User: The target is the GTP cyclohydrolase 1 type 2 homolog from Bacteroidota.

Target sequence: MKIKEIVSALERFAPLPLQDGFDNAGLQIGLTDAEATGALLCLDVTEAVLDEAIALGFNLVVSHHPLIFKGYKSITGKDYVERCMLKAIKNDIVIYSAHTNLDNAEWG

Starting nanobody, numbered sequentially along the chain: EVQLVESGGGLVQAGGSLRLFCAASGFTLSGLNVAWLRQAPGKRREWVALILSDGFLIYADSVKDRFTISRDNAKNTVSLQMNSLKPEDTAIYFCARDDEDEEVLWGQGTQVTVSS

Here is the predicted structure of the unmutated complex.
């Protein structure tokens, strides 16, 4: 199954159009045409979560909270966000945020 | 009538195990996307585990290696085996199915309480 198909399935349970405004939900890092090797769901993206994904051989991390919340003029590892971005890119890990999908989804 | 019914919840001591069941009535679960979510008191609902139409499995990091989602087509059920339970796993557990041509269908939930 391709990563884009997995992301599409997650969006059906909790679609992005239900976002509450200033949230940065959705695809944040990576290319979704790759075959999924595994997926890890987490609250926040951290270096530890990415290290776990690498150890498992997983190439998709789905977080509740967005990793990237502002524009960047450079990515040089100055803070934890830049280090996570570098680690994900270097290891071909796609990062997708589902924050608003979970908070705003209608469940019965 | 078309519905999902969760069962298997209850009270268990920390370190214990439970198996939850999600049973479909009025339709077949085989080949559908099915998810388990949970909601603790005063908290938002969160993903627990998903089994996709082709059998692809997805777990929340907090339950990885402790919980196992599986499909039983003969019984028309999806189950969640929960091992090494922690007080933090206390919640109402919901199952849901997605059929691309239909709205997402949710169950009513089953209570899991893990005492320390």
């Amino acid at each position: 199954m391709k990563i884009k198909e997995i992301v599409s399935a997650l969006e059906r349970f909790a679609p992005l159009p239900l976002q509450d405004g200033f949230d940065n939900a959705g695809l944040q890092i990576g290319l979704t045409d790759a075959e999924a090797t595994g997926a890890l769901l987490c609250l926040d993206v951290t270096e530890a979560v990415l290290d776990e994904a690498i150890a498992l051989g997983f190439n998709l991390v789905v977080s509740h909270h967005p990793l990237i919340f502002k524009g960047y003029k450079s990515i040089t590892g100055k803070d934890y966000v830049e280090r996570c971005m570098l680690k994900a890119i270097k290891n071909d890990i796609v990062i997708y945020s589902a924050h608003t999908n979970l908070d705003n989804a209608e469940w019965g | 009538e078309v519905q999902l019914v969760e069962s298997g919840g209850g009270l268990v001591q920390a370190g214990g195990s439970l198996r939850l069941f999600c049973a479909a009535s009025g339709f077949t679960l085989s080949g559908l996307n099915v998810a388990w979510l949970r909601q603790a008191p005063g908290k938002r609902r969160e993903w627990v585990a998903l089994i996709l139409s082709d059998g692809f499995l997805i777990y929340a990091d907090s339950v990885k290696d402790r919980f196992t989602i599986s499909r039983d087509n003969a019984k028309n059920t999806v189950s969640l085996q929960m091992n090494s339970l922690k007080p933090e796993d206390t919640a109402i557990y919901f199952c849901a199915r997605d059929d691309e041509d239909e709205e997402v269908l949710w169950g009513q939930g089953t209570q899991v309480t893990v005492s320390s």

Advisor: Every structure and binding effect here is a computed prediction rather than a measurement.

User: The binder's E102, in CDR3, only grazes the target's R12. Is E to W at position 102 predicted to bind worse than the starting design?

Advisor: Yes, it is predicted to bind worse, so the start remains the running best. The mutant has no reliable pose to explain why, though losing an acid near an arginine may contribute.

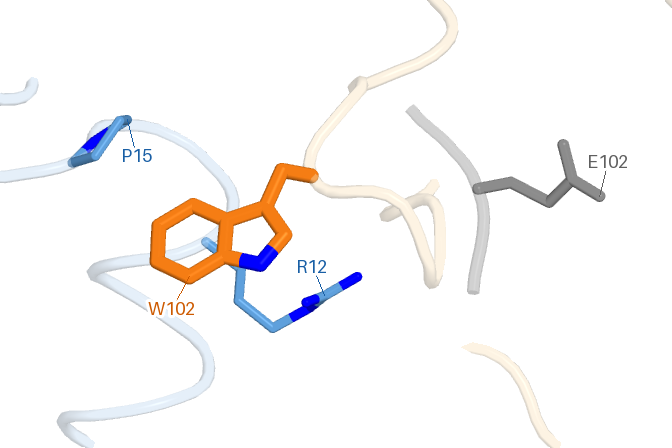
E to W at position 102 is laid onto the earlier pose, with the old side chain gray, the new one orange and the target's R12 and P15 blue. Throughout, dashed lines are the polar contacts of just the one model drawn; the text counts only contacts that most of the models share.

User: The binder's N33, in CDR1, rests against the target's F13. I only have budget for variants that improve binding. Does N to H at position 33 qualify?

Advisor: It doesn't; predicted binding is flat. Histidine keeps F13 and reaches the target's A9, but the binder's R44 loses a salt bridge to the target's D103, so the changes may cancel. N33 stays.

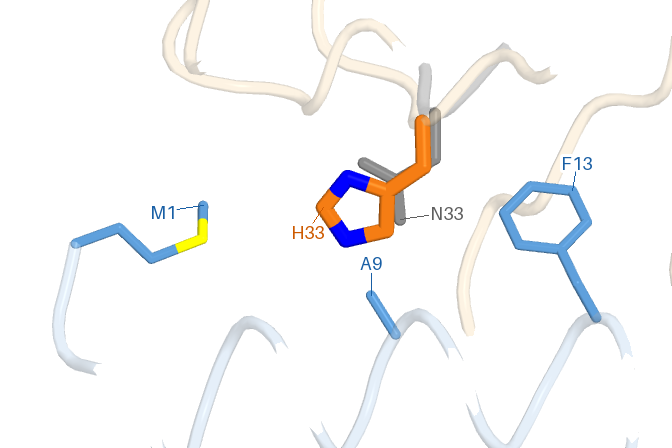
N to H at position 33 is shown with the target's M1, A9 and F13.

User: The binder's I58, in CDR2, lies against the target's strand residues A39 and L41. Were the binder to carry I to Y at position 58, how would it fare?

Advisor: Likely far worse than the running best, with no dependable pose predicted. Tyrosine may be too large and polar for this hydrophobic spot.

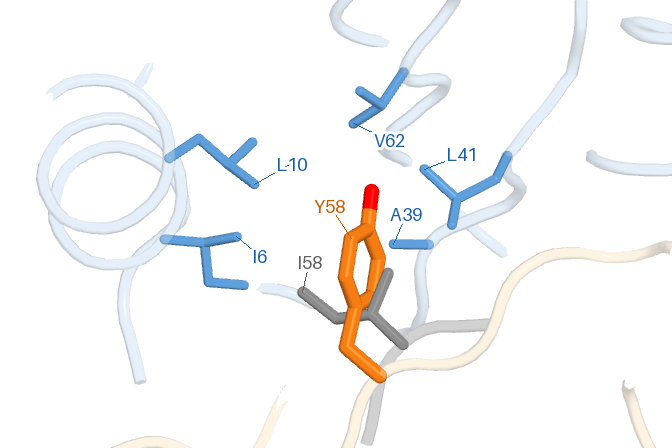
I to Y at position 58 is shown with the target's I6, L10, A39, L41 and V62.

User: Back at the binder's N33, against the target's F13, would N to K at position 33 be a gain or a loss?

Advisor: A predicted loss. The mutant cannot be placed with confidence, but a charged lysine is plausibly a poor neighbor for that hydrophobic ring.

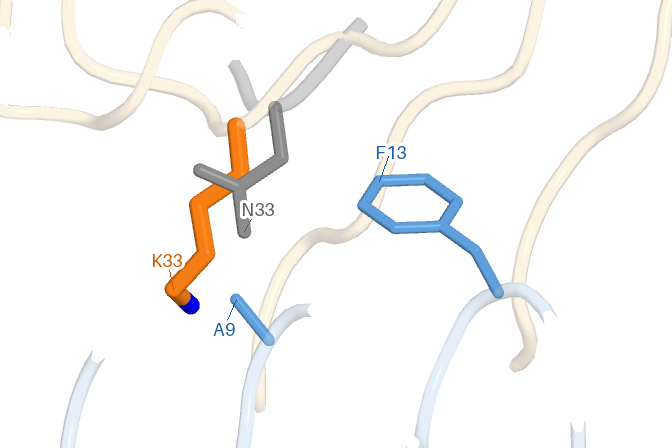
N to K at position 33 is shown with the target's A9 and F13.

User: The binder's S53, in CDR2, has no consistent contact with the target. Is S to R at position 53 expected to enhance or reduce affinity?

Advisor: It is expected to enhance it, and this mutant becomes the running best. Arginine touches the target's M1, probably because its long side chain spans a gap that serine cannot.

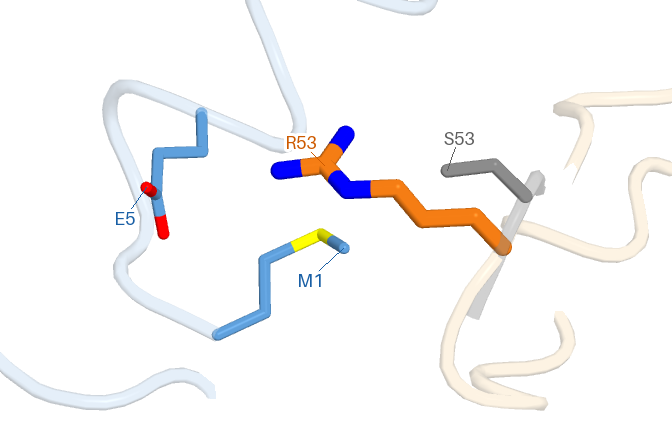
S to R at position 53 is shown with the target's M1 and E5.

User: The binder's V34, in CDR1, just brushes the target's F13. Explain what V to Y at position 34 does to binding.

Advisor: It leaves predicted binding about unchanged, so V34 stays. Tyrosine also only brushes F13, suggesting that the extra bulk is not directed at the target. The binder's R45 loses contact with the target's W107, at no evident cost.

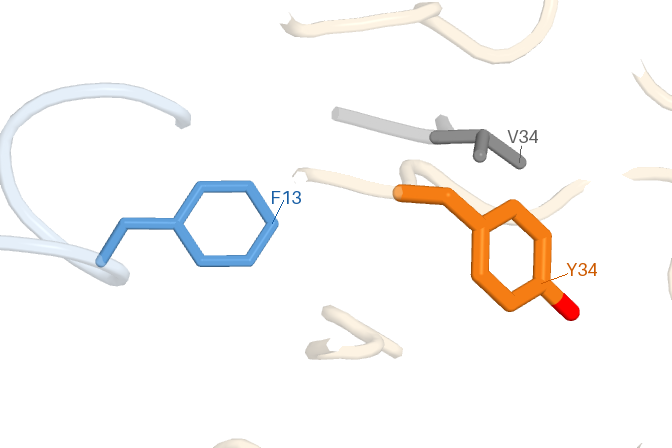
V to Y at position 34 is shown with the target's F13.

User: The binder's L52, in CDR2, sits against the target's M1 and I6. Does L to M at position 52 make a worse binder than the running best?

Advisor: No, it is predicted to bind better, and M52 joins R53 in the running best. Methionine touches the same residues, and its flexible, unbranched chain may fit them more comfortably. Other contacts shift too: the binder's R44 gains a hydrogen bond to the target's H64, and the binder's E100 settles against the target's R12.

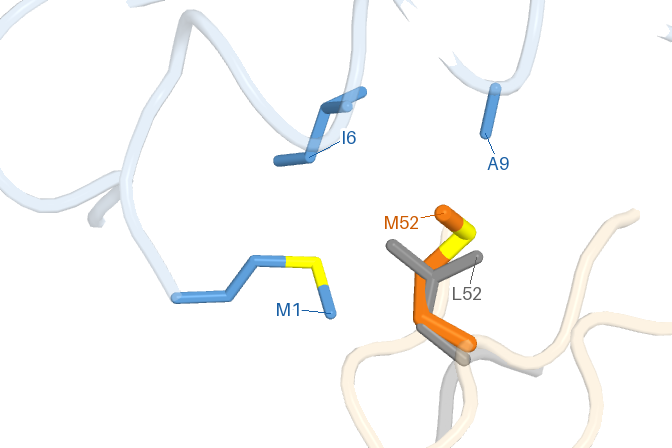
L to M at position 52 is shown with the target's M1, I6 and A9.

User: The binder's I58 contacts the target's A39 and L41. If I pay only for improvements, does I to Q at position 58 qualify?

Advisor: It doesn't; predicted binding drops sharply, and no convincing pose emerges. Glutamine is much slimmer than tyrosine yet also fares badly, which suggests that this site needs a nonpolar side chain.

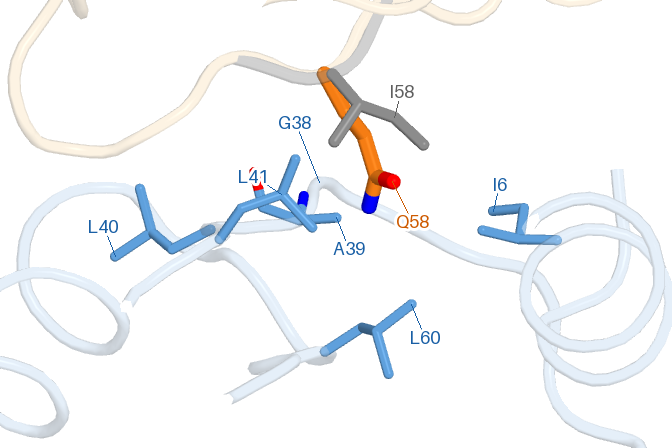
I to Q at position 58 is laid onto the earlier pose, with the target's I6, A39 and L41 among the residues drawn.

User: The binder's D98, in CDR3, touches the target's R12 and F13 and forms a salt bridge with R12. How would the binder fare with D to F at position 98?

Advisor: Likely on par with the running best, so D98 stays. In the model, phenylalanine gives up the salt bridge and lies against the target's A9 and F13. The binder's N33, A35 and L50 lose F13 while its L37 gains it. New hydrophobic contact seems to offset what is lost.

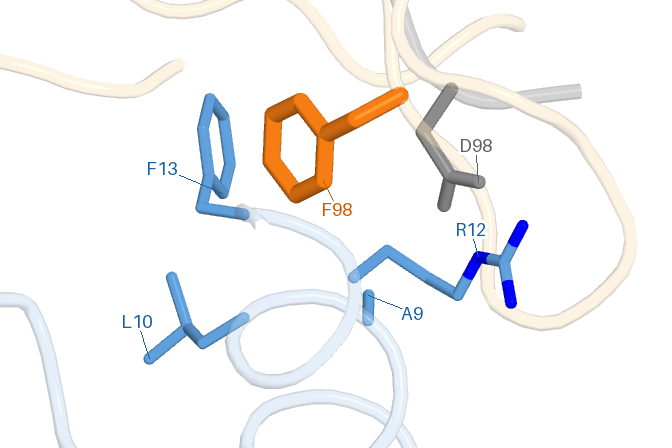
D to F at position 98 is shown with the target's A9, L10, R12 and F13.

User: The binder's D54, in CDR2, rests on the target's M1. Would D to Y at position 54 be a gain or a loss?

Advisor: A loss, by prediction. Tyrosine scarcely reaches M1, and the binder's R53 loses a salt bridge that it makes with the target's E5 in the running best. The large ring may disturb this turn of the loop.

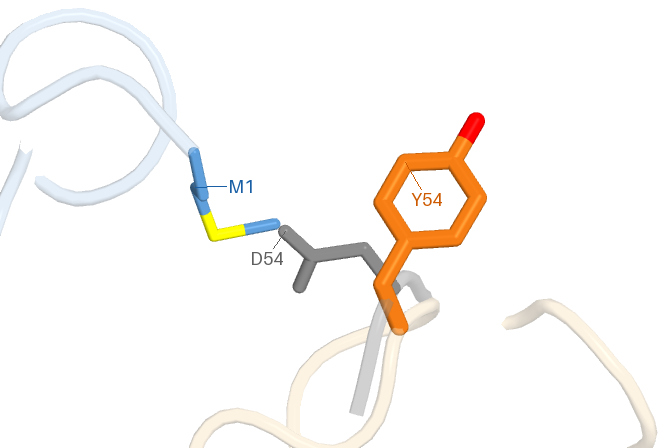
D to Y at position 54 is shown with the target's M1.

User: The binder's M52 meets the target's M1 and I6. Should M to Y at position 52 be affinity-enhancing or affinity-reducing?

Advisor: It is expected to be reducing. Tyrosine keeps both contacts, adds the target's A9 and hydrogen bonds to the backbone of I6, so the contacts alone don't explain the decline. A rigid ring may fit less comfortably than methionine.

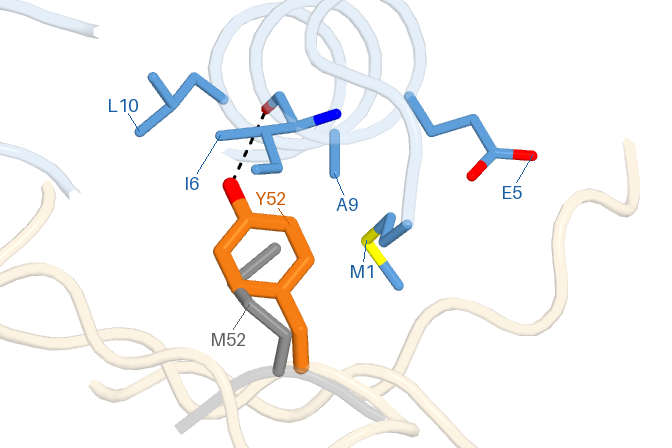
M to Y at position 52 is shown with the target's M1, E5, I6, A9 and L10.

User: Explain what N to F at position 33 does, where the binder's asparagine leans on the target's F13.

Advisor: It greatly impairs predicted binding. Phenylalanine touches the target's A9 and F13, as histidine does, but the binder's L50 loses F13 and its R53 loses the bridge to the target's E5. Perhaps this position accepts a compact polar group, while a larger ring crowds its neighbors.

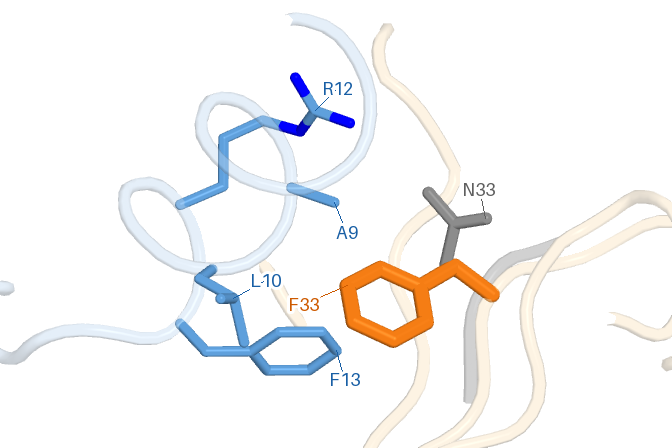
N to F at position 33 is shown with the target's A9, L10, R12 and F13.

User: The binder's A35, in CDR1, also touches the target's F13. Is the binder worse after A to M at position 35?

Advisor: Yes, its predicted binding is worse. Methionine still contacts F13, but the binder's framework residue W47 no longer does. The small alanine probably leaves room for the target's ring to reach that tryptophan.

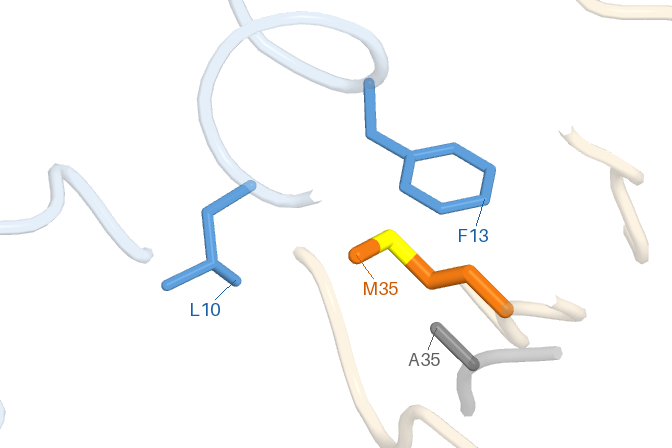
A to M at position 35 is shown with the target's L10 and F13.

User: The binder's E100, in CDR3, lies against the target's R12 and forms a salt bridge with it. With a budget only for better binders, does E to K at position 100 qualify?

Advisor: It doesn't; computed binding is flat, and E100 stays. Lysine still touches R12 despite the reversed charge. That salt bridge apparently contributes little, as is common for solvent-exposed ion pairs.

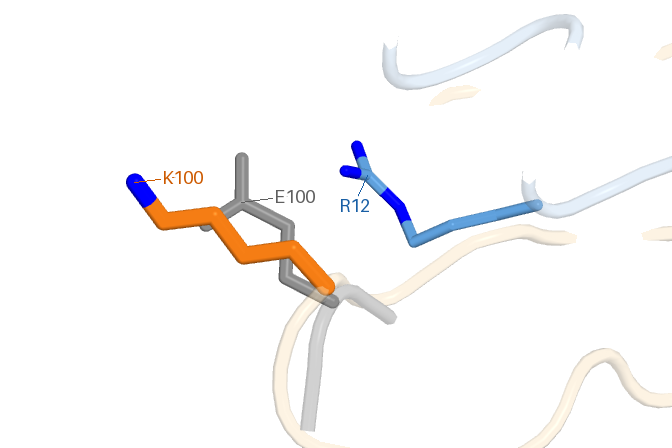
E to K at position 100 is shown with the target's R12.

User: The binder's F56, in CDR2, covers the target's I6, A36, T37 and G38. Were it to carry F to V at position 56, how would it compare with the running best?

Advisor: Likely far better, and V56 is carried forward. In the model, valine keeps only I6 and A36, but the binder's L57 and Y59 gain backbone hydrogen bonds with the target's A39, and Y59 now touches the target's F58. Removing the ring probably lets the two strands pair more closely, and valine itself suits a strand.

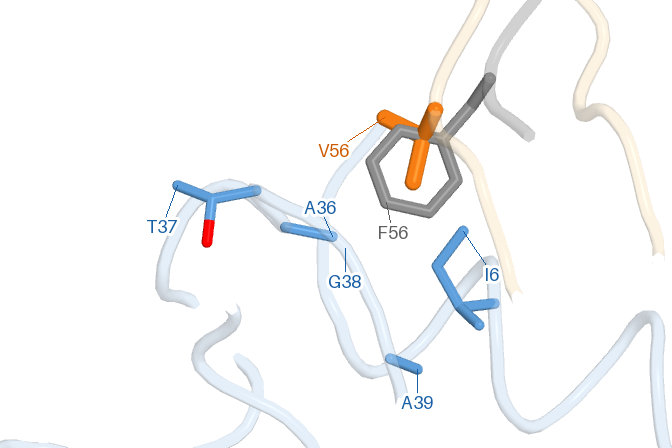
F to V at position 56 is shown with the target's I6, A36, T37, G38 and A39.

User: With the binder's M52 still against the target's M1 and I6, would M to R at position 52 be a gain or a loss?

Advisor: A large predicted loss, leaving no trustworthy pose. Arginine is flexible like methionine, but it would presumably bury a charge in a hydrophobic patch.

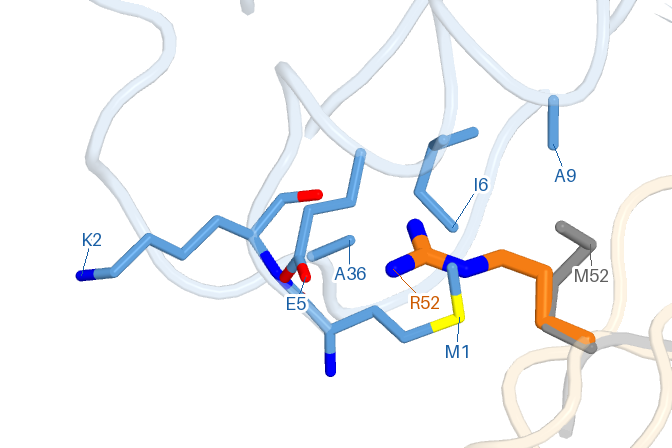
M to R at position 52 is laid onto the earlier pose, with the target's M1, E5 and I6 among the residues drawn.

User: The binder's R53 touches the target's M1 and forms a salt bridge with its E5. Is R to I at position 53 expected to enhance or reduce affinity?

Advisor: It is expected to do neither, so R53 stays. Isoleucine keeps the M1 contact without the salt bridge. This suggests that arginine's advantage over serine comes more from reaching M1 than from its charge.

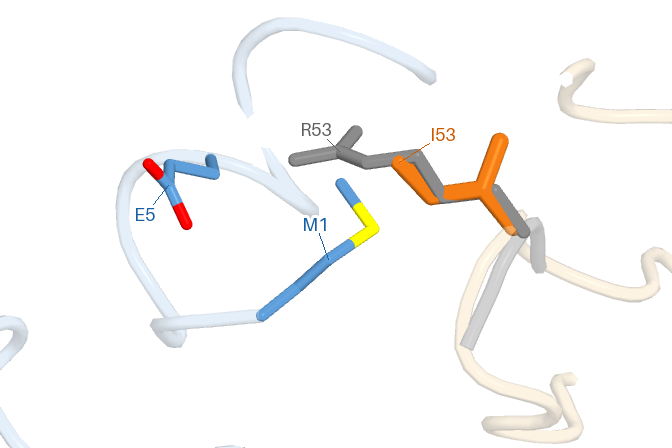
R to I at position 53 is shown with the target's M1 and E5.

User: The binder's D98 still contacts the target's F13 and pairs with its R12. Explain what D to Q at position 98 does to binding.

Advisor: It severely impairs predicted binding. Glutamine touches the target's A9 and F13 and hydrogen bonds to the A9 backbone, but it loses R12, which the binder's E102 picks up instead. Phenylalanine loses the same salt bridge without penalty in an earlier background, so this position may need either an acid or a substantial hydrophobic surface. Glutamine offers neither.

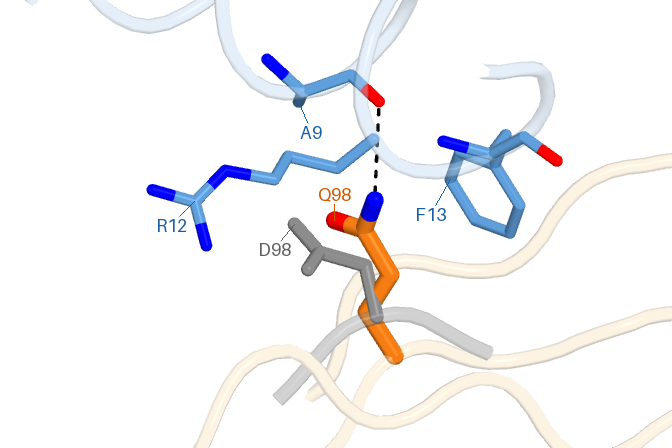
D to Q at position 98 is shown with the target's A9, R12 and F13.

User: With V56 now in place, the binder's I58 still lies against the target's A39 and L41. Does I to Y at position 58 make this version a worse binder?

Advisor: Yes, it is predicted to bind far worse, again without a reliable pose. Shrinking the nearby residue 56 does not seem to make room for tyrosine.

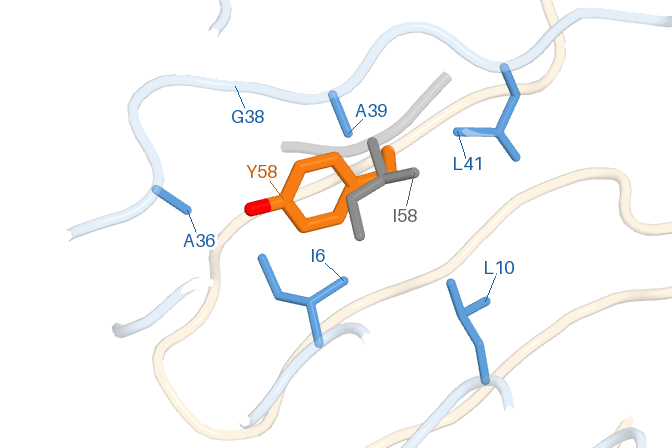
I to Y at position 58 is shown with the target's I6, L10, A36, G38, A39 and L41.

User: Which design is best overall?

Advisor: The one combining S to R at position 53, L to M at position 52 and F to V at position 56, all in CDR2. It is predicted to bind far better than the start, with a confidently modelled interface.

Final sequence: EVQLVESGGGLVQAGGSLRLFCAASGFTLSGLNVAWLRQAPGKRREWVALIMRDGVLIYADSVKDRFTISRDNAKNTVSLQMNSLKPEDTAIYFCARDDEDEEVLWGQGTQVTVSS

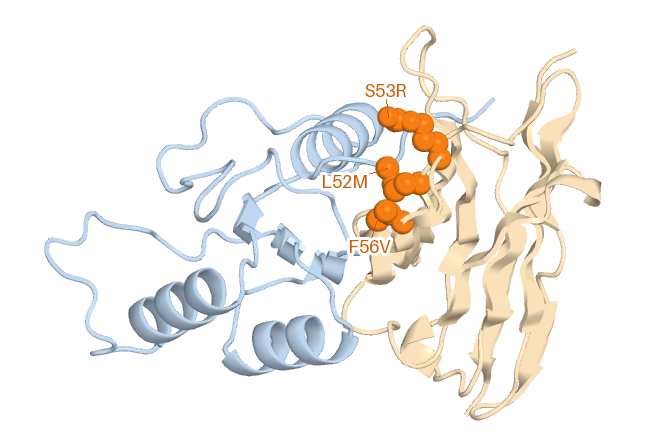
The whole final complex shows the target in pale blue, the binder in pale orange and the side chains that differ from the start as orange spheres.

User: What does this target want from a binder?

Advisor: The predictions favor close strand pairing, with the backbone of the binder's L57, Y59 and D61 hydrogen bonding to the target's A39 and L41. That goes with a compact valine at binder position 56 and isoleucine at 58, where tyrosine and glutamine both fare very badly.

Around the target's M1 and I6, they favor flexible, hydrophobic methionine at binder position 52, aspartate over tyrosine at 54, and a side chain at 53 that reaches M1, whether arginine or isoleucine.

The target's F13 is cradled by binder residues including N33, A35, W47 and L50. Here the predictions favor a small residue at 35 and asparagine or histidine at 33. Beside the target's R12, binder position 98 accepts aspartate or phenylalanine, while the charge at 100 matters little.

They disfavor tyrosine or arginine at binder position 52, lysine or phenylalanine at 33, methionine at 35, glutamine at 98 and tryptophan at 102. Overall, they favor side chains that leave room for the strands to pair and for F13 to nestle in, over bulk that merely adds contacts.